# Fitting a nanobody to tRNA 5-hydroxyuridine methyltransferase

A surface that mixes charged and nonpolar groups poses a chemical problem: a binder must cover the greasy patches without leaving nearby charges stripped of water and unpaired. The site considered here, on tRNA 5-hydroxyuridine methyltransferase from Eubacteriales, is such a surface. Its helices and loops set glutamates, lysines and arginines among aliphatic and aromatic side chains.

Target sequence: MFYPFALEKYLEDLLPPRDELLLEMERTALEETIPVVTPAVGNFLQMLVRFCGARKILELGTAIGYSTIYLGRGAEENGGRVLTVDMNRGRLDRAREYVKRAGLAETVDFRPENALHFLRGNKERFDLIFIDAAKGEYPEYLELTVPFLNPGGLLVVDNVLFRGWVVPGAVYEPKYERMVSRMRKFLDELTALKGFGCSVLPLGDGIALAHKEREPITD

Starting nanobody (VHH): QGQLVESGGGLVQPGGSLRLSCADAGDTFRFFSMAWYRQAPGKERELVARISSNGLAVYADFVKGRFTISRDNAKSTLYLQMNSLKPEDTAMYYCARYDSYDDEIDYWGQGTRVTVSA

A model of the two together, with the target as the first chain:
Amino acid sequence: MFYPFALEKYLEDLLPPRDELLLEMERTALEETIPVVTPAVGNFLQMLVRFCGARKILELGTAIGYSTIYLGRGAEENGGRVLTVDMNRGRLDRAREYVKRAGLAETVDFRPENALHFLRGNKERFDLIFIDAAKGEYPEYLELTVPFLNPGGLLVVDNVLFRGWVVPGAVYEPKYERMVSRMRKFLDELTALKGFGCSVLPLGDGIALAHKEREPITD
Amino acid sequence: QGQLVESGGGLVQPGGSLRLSCADAGDTFRFFSMAWYRQAPGKERELVARISSNGLAVYADFVKGRFTISRDNAKSTLYLQMNSLKPEDTAMYYCARYDSYDDEIDYWGQGTRVTVSA
Repeated sequence: MFYPFALEKYLEDLLPPRDELLLEMERTALEETIPVVTPAVGNFLQMLVRFCGARKILELGTAIGYSTIYLGRGAEENGGRVLTVDMNRGRLDRAREYVKRAGLAETVDFRPENALHFLRGNKERFDLIFIDAAKGEYPEYLELTVPFLNPGGLLVVDNVLFRGWVVPGAVYEPKYERMVSRMRKFLDELTALKGFGCSVLPLGDGIALAHKEREPITD
Repeated sequence: QGQLVESGGGLVQPGGSLRLSCADAGDTFRFFSMAWYRQAPGKERELVARISSNGLAVYADFVKGRFTISRDNAKSTLYLQMNSLKPEDTAMYYCARYDSYDDEIDYWGQGTRVTVSA
């Protein structure tokens, strides 16, 4: 998104070949105008699960399960599980079928629920939390997820650059003002977190990584 | 209003070709999926073709092999190459911008008329 088109295409061509299931899901998403992560972001998520050794993964925002499969394949390698939360039952029904076809039915759990409502009732801790739900609510997602991230765990947030409109002085249509303002607030709060190491990458529409430092072994 | 401007319509004989263009004056074209729709007199608008920001395209069943959608992000321009035109292709053709974050078409062009007649 932030690179010349030829460079983005070149980088996409370097990715591992996607299997027939992932390619079908990509075509379905375009035909039905369903938002899904890019293959580059999907591959990156799977690699992050491997790097962190994550076993308990939370995904906020399922859609038809495209990123869910990448997370699930990484989780299965670690003997772990993915809990994915979305309120759109029709899309979740599609996601269940795709996840089953990927051989991940025993790895992925589905929660048909509003993401904020789920978080306010949650008592479970996670090794990795992926946020890809309603962007206007990212500050609240941050506040509500941080307490449930295990030490050494990773918070991953998609679409944090919002087409680059978060940059001071960017020009965008007035209808995006609330979303831009909310995303700027989120980025300010994320990068100010104590006990976290943060990085924001221009992959896709921007990926934020926040790693919760382990407590020092003292006393 | 109307940041999308279509051109290239006209009168053509059956079997002929036309190339439609849609210019976006803004610097945000590359972020959006784009589409061509058409509306014949007395009918509802119908999808002709859609193209993602990265160039993946889908077509309505009636198009198969006759039309090609493309985009030039550097020029902020959407195209529809229409070949083997038939009288039933006579319609007003509209450029549309689709914002996947809102899950809606948020802008339409003013349209360009295509008439296919002997």

All structures here are computer models, and every effect on binding is predicted from them rather than measured. Residues are numbered sequentially along each chain, not by an antibody scheme. Each variant is made from, and compared with, the best design so far, called the working design.

## Phe31 to Tyr

Phe31, in the binder's first binding loop (CDR1), rests against target Met1 and Arg163. After its mutation to Tyr, the predicted affinity is lower. The variant has no reliable pose from which to read contacts, but the added hydroxyl may be costly to bury.

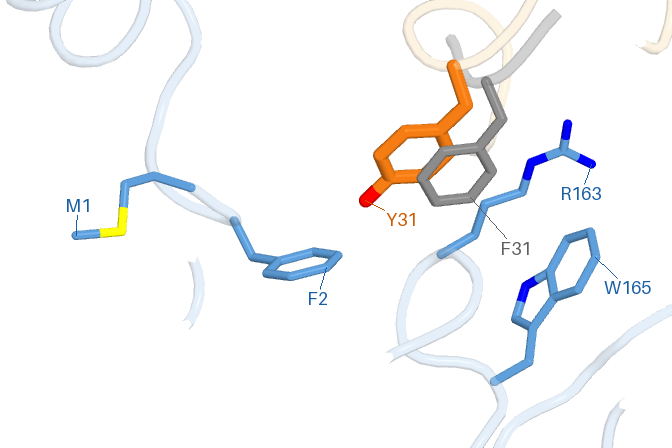
Phe31 to Tyr, with the old side chain gray, the new one orange, and target Met1, Phe2, Arg163 and Trp165 blue. These views use one predicted model apiece and draw its polar contacts as dashes; the text goes by what most predictions agree on, which may be fewer bonds.

## Thr28 to Phe and Leu56 to Tyr

Thr28 in CDR1 touches target Trp165, and Leu56 in CDR2 touches target Leu30. Swapped into the working design, Phe28 and Tyr56 leave predicted binding about the same, so neither is kept.

The binder shifts: Phe28 lies against target Val171, Tyr172 and Glu173, while Tyr56 meets target Phe5 and hydrogen-bonds to Glu12. Binder Phe31 and Phe32 both leave target Arg163, so gains and losses may cancel.

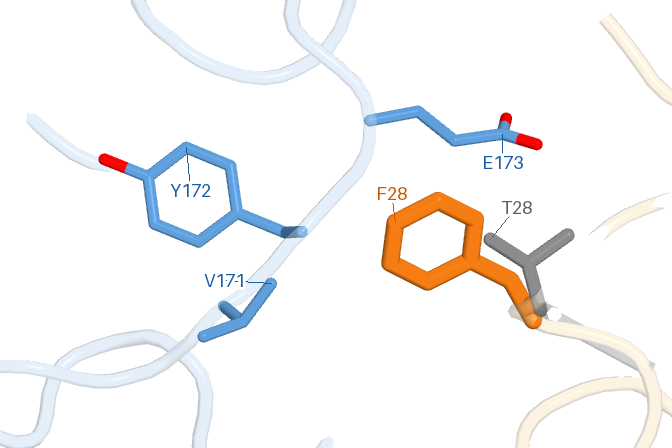
Thr28 to Phe beside target Val171, Tyr172 and Glu173, with the old binder laid onto the new pose.

## Tyr101 to Lys

Tyr101 in CDR3 nestles among target Lys135, Asn159, Phe162 and Arg163 and hydrogen-bonds to Asp205. With Lys here, the model predicts severely impaired binding. No dependable pose emerges. The likely costs are the loss of a broad ring and the arrival of a positive charge near two others.

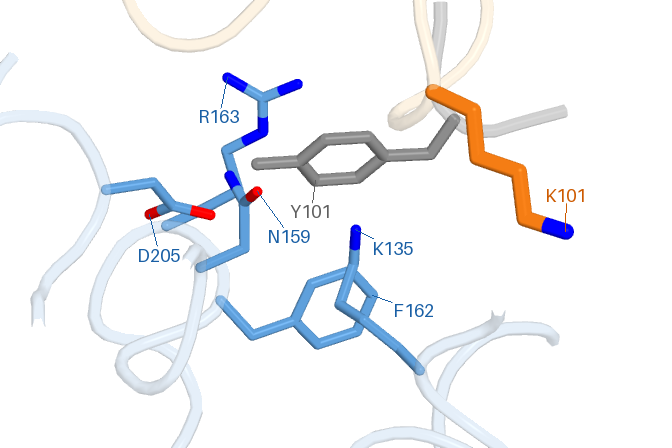
Tyr101 to Lys among target Lys135, Asn159, Phe162, Arg163 and Asp205.

## Phe31 to Tyr and Ser53 to Val

Binder Phe31 contacts target Met1 and Arg163, while Ser53 in CDR2 only grazes target Phe5. The variant with Tyr31 and Val53 is predicted to show weaker binding than the working design. Its placement is uncertain. Tyr31 alone is already unfavorable, so the pair says little about Val53.

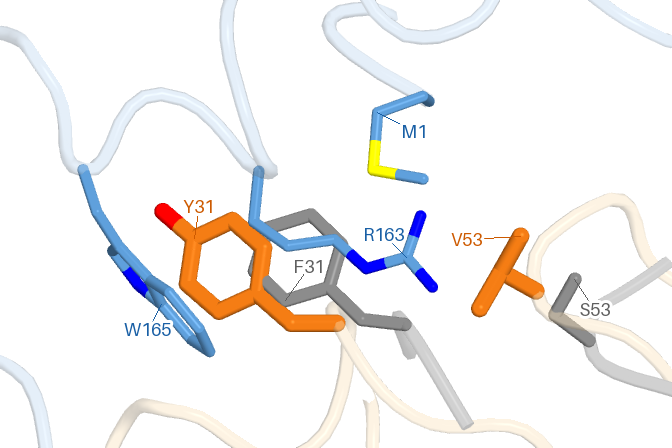
Phe31 to Tyr and Ser53 to Val, with target Met1, Arg163 and Trp165.

## Asp106 to Glu and Tyr107 to Lys

In CDR3, Asp106 forms a salt bridge with target Lys175 and lies near the like-charged Glu173. Binder Tyr107 leans on that glutamate and hydrogen-bonds to it. Following mutation to Glu106 and Lys107, the target is expected to be bound far worse.

The model cannot place this variant with confidence. Lysine might seem a natural partner for target Glu173, but it gives up the ring's packing, and the longer acid may fit poorly. Either mutation could be responsible.

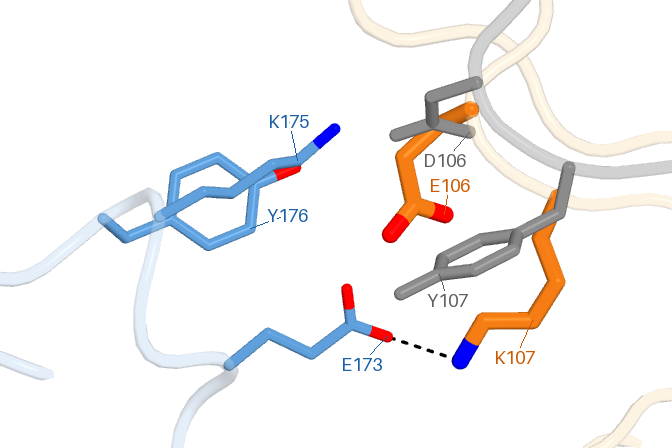
Asp106 to Glu and Tyr107 to Lys near target Glu173, Lys175 and Tyr176.

## Asp99 to Pro

Asp99 in CDR3 makes a salt bridge with target Arg163 and a hydrogen bond to Tyr176. After mutation to Pro, the computed affinity is lower. The pose is unresolved, but proline's side chain can make neither interaction, and its rigid backbone may distort the loop.

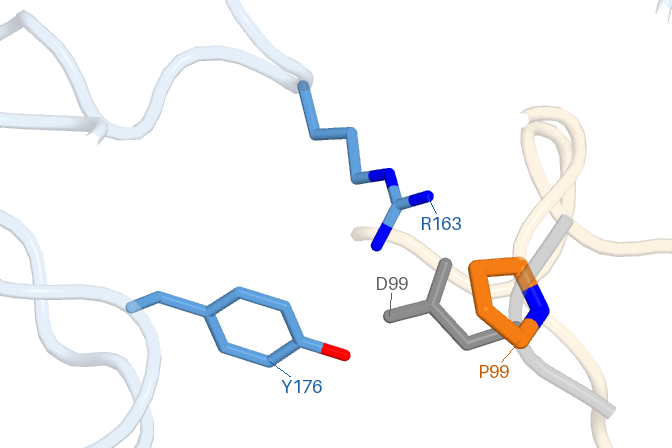
Asp99 to Pro beside target Arg163 and Tyr176.

## Ser52 to Phe and Tyr101 to Ala

Ser52 in CDR2 brushes target Leu30, while binder Tyr101 occupies its niche by target Phe162 and Asp205. Placed in the working design, Phe52 and Ala101 sharply impair predicted binding. There is no trustworthy pose. Removing the tyrosine ring plausibly leaves a gap, although crowding by Phe52 could also contribute.

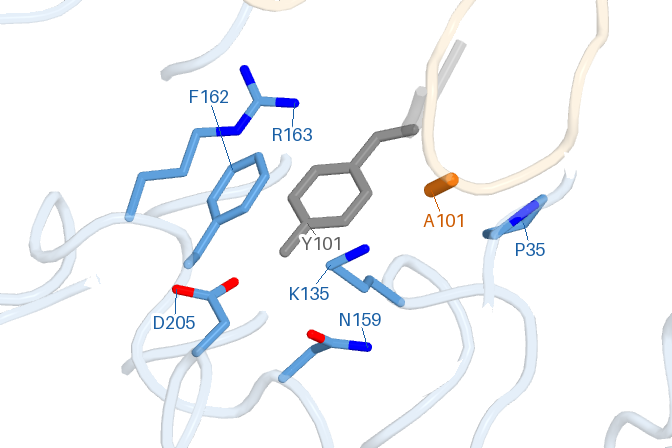
Tyr101 to Ala among target Pro35, Lys135, Asn159, Phe162, Arg163 and Asp205.

## Tyr98 to Trp

Tyr98 in CDR3 lies against target Thr33, hydrogen-bonding to both its side chain and its backbone. For Trp at this position, the model predicts improved binding, and the variant becomes the working design.

Trp98 still covers target Thr33 but makes neither hydrogen bond. Elsewhere, binder Ser52 and Leu56 gain contacts with target Leu30 and Arg27, respectively, and binder Asp99 pairs with target Lys175, while binder Thr28 and Tyr101 lose some packing. The larger ring may seat the binder in a way that outweighs the lost bonds.

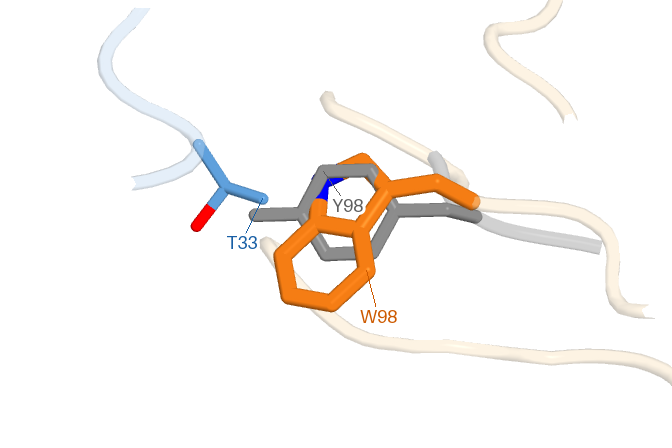
Tyr98 to Trp against target Thr33.

## Arg30 to Leu

Arg30 in CDR1 hydrogen-bonds to the backbone of target Met1. The Leu30 variant is expected to show weaker binding than the working design. Leucine rests on Met1, and binder Phe31 gains contact with target Phe2, but this packing apparently does not replace arginine's polar interaction.

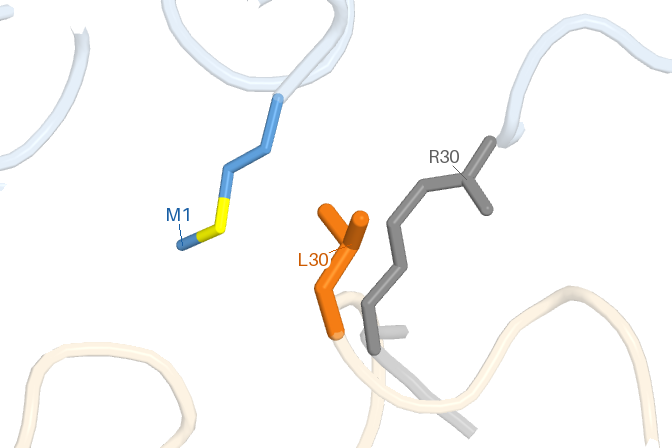
Arg30 to Leu beside target Met1.

## Phe31 to Glu

Binder Phe31 still sits against target Met1 and Arg163. Following its mutation to Glu, the target is predicted to be bound far worse. No pose is reliable enough to show a salt bridge with the arginine. Together with the Tyr result, this suggests that the position suits a nonpolar ring despite the neighboring charge.

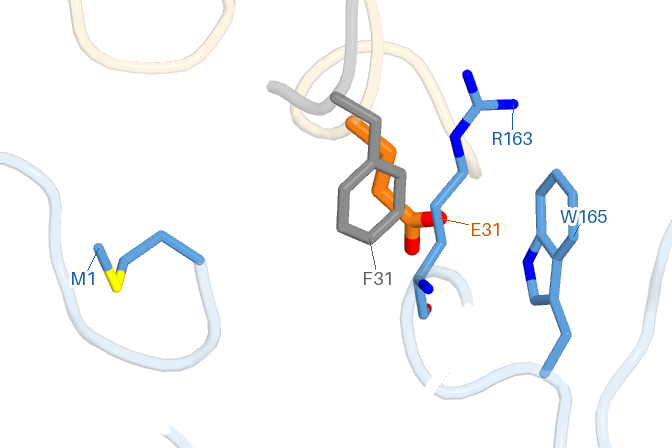
Phe31 to Glu near target Met1, Arg163 and Trp165.

## Phe32 to Arg

Phe32, next along CDR1, also lies against target Arg163. After mutation to Arg, the modelled affinity is much lower. The bound arrangement is uncertain, but the mutation probably trades ring packing for repulsion between two arginines.

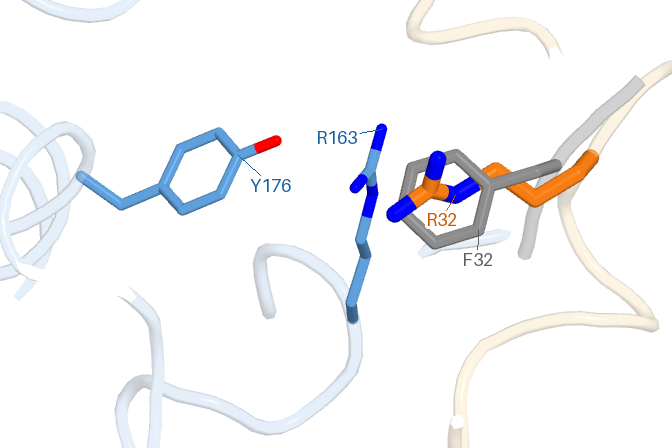
Phe32 to Arg near target Arg163 and Tyr176.

## Arg30 to Ile and Arg97 to His

Binder Arg30 hydrogen-bonds to the target's Met1 backbone, and Arg97 in CDR3 forms a salt bridge with target Glu173, close to Lys175. Introduced together, Ile30 and His97 greatly impair predicted binding. No convincing pose results. Like leucine, isoleucine has no side-chain donor, and the shorter, mostly neutral histidine is a poor salt-bridge partner, so both may contribute.

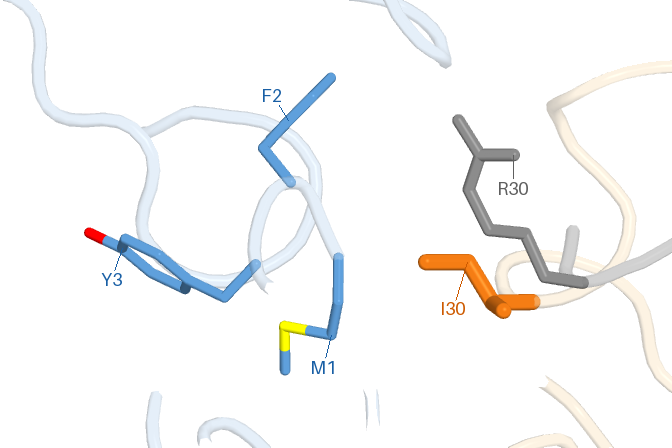
Arg30 to Ile beside target Met1, Phe2 and Tyr3.

## Ser33 to Thr

The binder's Ser33, in CDR1, scarcely reaches target Leu30. With Thr in its place, the model predicts improved binding, and the mutation joins the working design. Threonine makes the same marginal contact, so the contacts do not explain the gain.

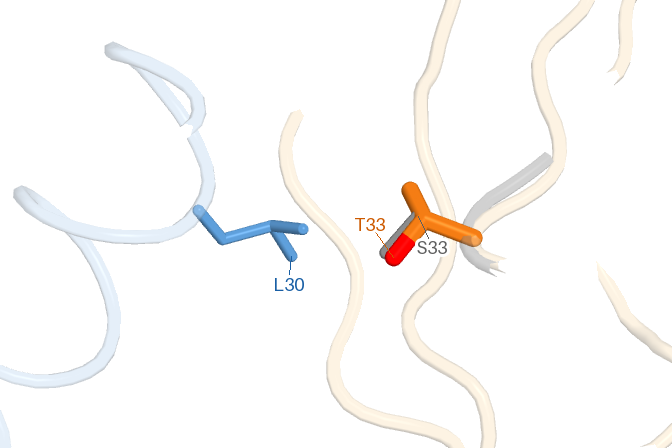
Binder Ser33 to Thr near target Leu30.

## Thr33 to Ser and Trp98 to Phe

The binder's Thr33 grazes target Leu30, while its Trp98 covers the target's own Thr33. The variant with Ser33 and Phe98 is predicted to show far weaker binding than the working design.

Both contacts persist, but binder Asp99 loses its salt bridge with target Lys175. Undoing the favorable threonine probably explains part of the drop, and the smaller ring may add to it.

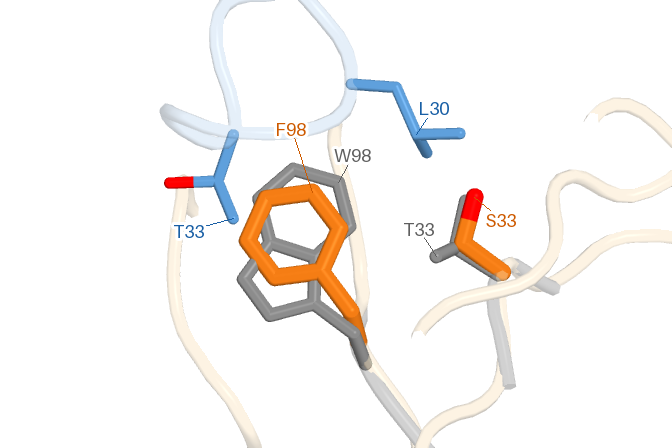
Binder Trp98 to Phe and Thr33 to Ser, with target Leu30 and Thr33.

## Trp98 to Tyr

Here binder Trp98, resting on target Thr33, is mutated alone. Following its return to Tyr, the target is expected to be bound worse than by the working design. Both hydrogen bonds to target Thr33 reappear, and binder Phe31 reaches target Phe2. Again, a broad ring seems to matter more here than those bonds.

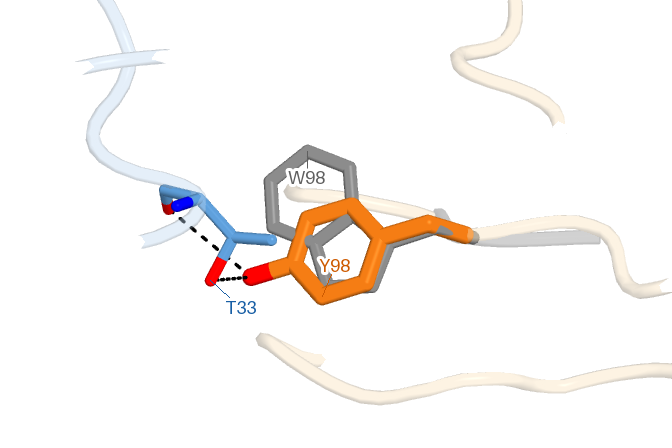
Trp98 to Tyr against target Thr33.

## Asp102 to Leu and Asp103 to Glu

In CDR3, Asp102 forms a salt bridge with target Lys175, and Asp103 only skims target Thr33. After mutation to Leu102 and Glu103, the predicted affinity is higher, and both are carried forward.

Leu102 settles against target Lys175, Tyr176 and Met179, while Glu103 touches target Pro35 and pairs with Arg91. Binder Arg30 gains a salt bridge with target Glu8, although binder Arg97, Asp99 and Asp106 each lose one. Leucine plausibly suits the nonpolar patch, which includes the lysine's hydrocarbon stem, and glutamate reaches farther than aspartate. Neither mutation can be credited alone.

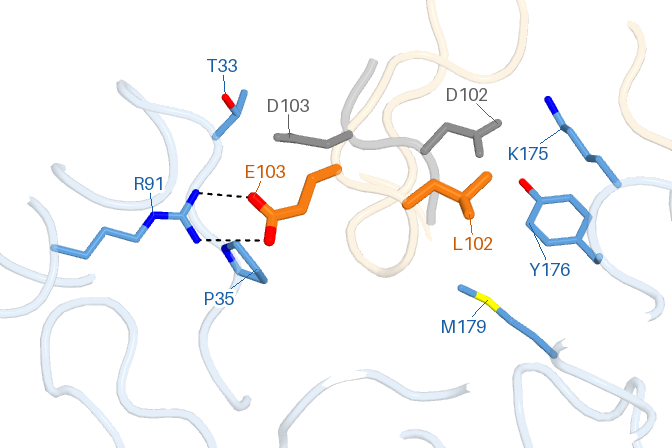
Asp102 to Leu and Asp103 to Glu among target Thr33, Pro35, Arg91, Lys175, Tyr176 and Met179.

## Tyr101 to Pro

Binder Tyr101 now hydrogen-bonds to target Asn159 and Asp205 while lying against Lys135, Phe162 and Arg163. Swapped into the working design, Pro impairs predicted binding. It makes only glancing contact with the niche, and binder Asp99 and Leu102 lose some packing. As with Lys and Ala, the likely problem is the missing ring and hydroxyl.

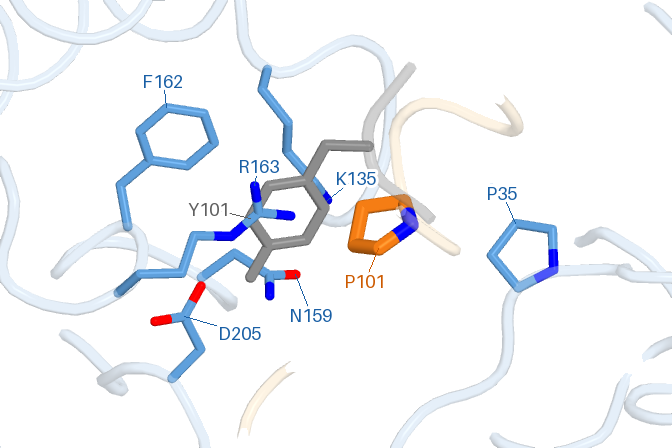
Tyr101 to Pro among target Pro35, Lys135, Asn159, Phe162, Arg163 and Asp205.

## Ile51 to Thr

Ile51 in CDR2 has minimal contact with target Leu30. For Thr here, the model predicts essentially unaltered binding, and the working design keeps Ile. Threonine is equally peripheral, which probably explains the indifference.

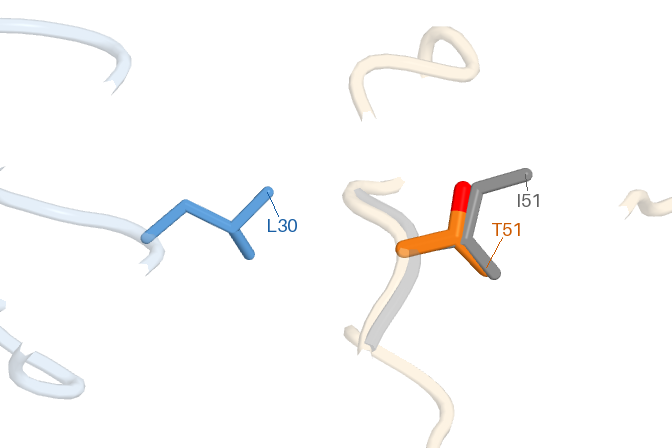
Ile51 to Thr near target Leu30.

## What this target favors

The best design overall carries Ser33 to Thr, Tyr98 to Trp, Asp102 to Leu and Asp103 to Glu. It is predicted to bind far better than the start, and its interface is modelled with confidence.

Final sequence: QGQLVESGGGLVQPGGSLRLSCADAGDTFRFFTMAWYRQAPGKERELVARISSNGLAVYADFVKGRFTISRDNAKSTLYLQMNSLKPEDTAMYYCARWDSYLEEIDYWGQGTRVTVSA

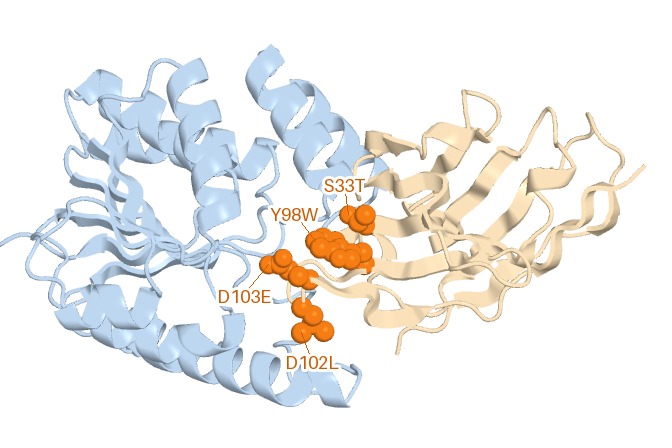
The final complex, with the target pale blue, the binder pale orange and the side chains that differ from the start as orange spheres.

The predictions favor an interface carried by aromatic residues in CDR1 and CDR3: Phe31 and Phe32 against target Arg163, Trp98 over target Thr33 and Pro35, and Tyr101 hydrogen-bonded to target Asn159 and Asp205. Around these rings they favor well-matched charges, with binder Asp99 facing target Arg163 and binder Arg30 near target Met1 and Glu8. Nonpolar Leu102 and acidic Glu103 are favored as a pair, and Thr is preferred to Ser at binder position 33 for reasons the contacts leave open. CDR2 covers the helix around target Leu30, though no variant mutated in that loop improves predicted binding.

The same predictions argue against replacing the binder's interface rings with charged residues, even beside an opposite charge. They also disfavor a hydroxyl on Phe31, a smaller ring at 98, an aliphatic side chain at 30, and proline at 99 or 101. At this site, how well a side chain fits appears to be a better guide than how many hydrogen bonds or salt bridges it offers.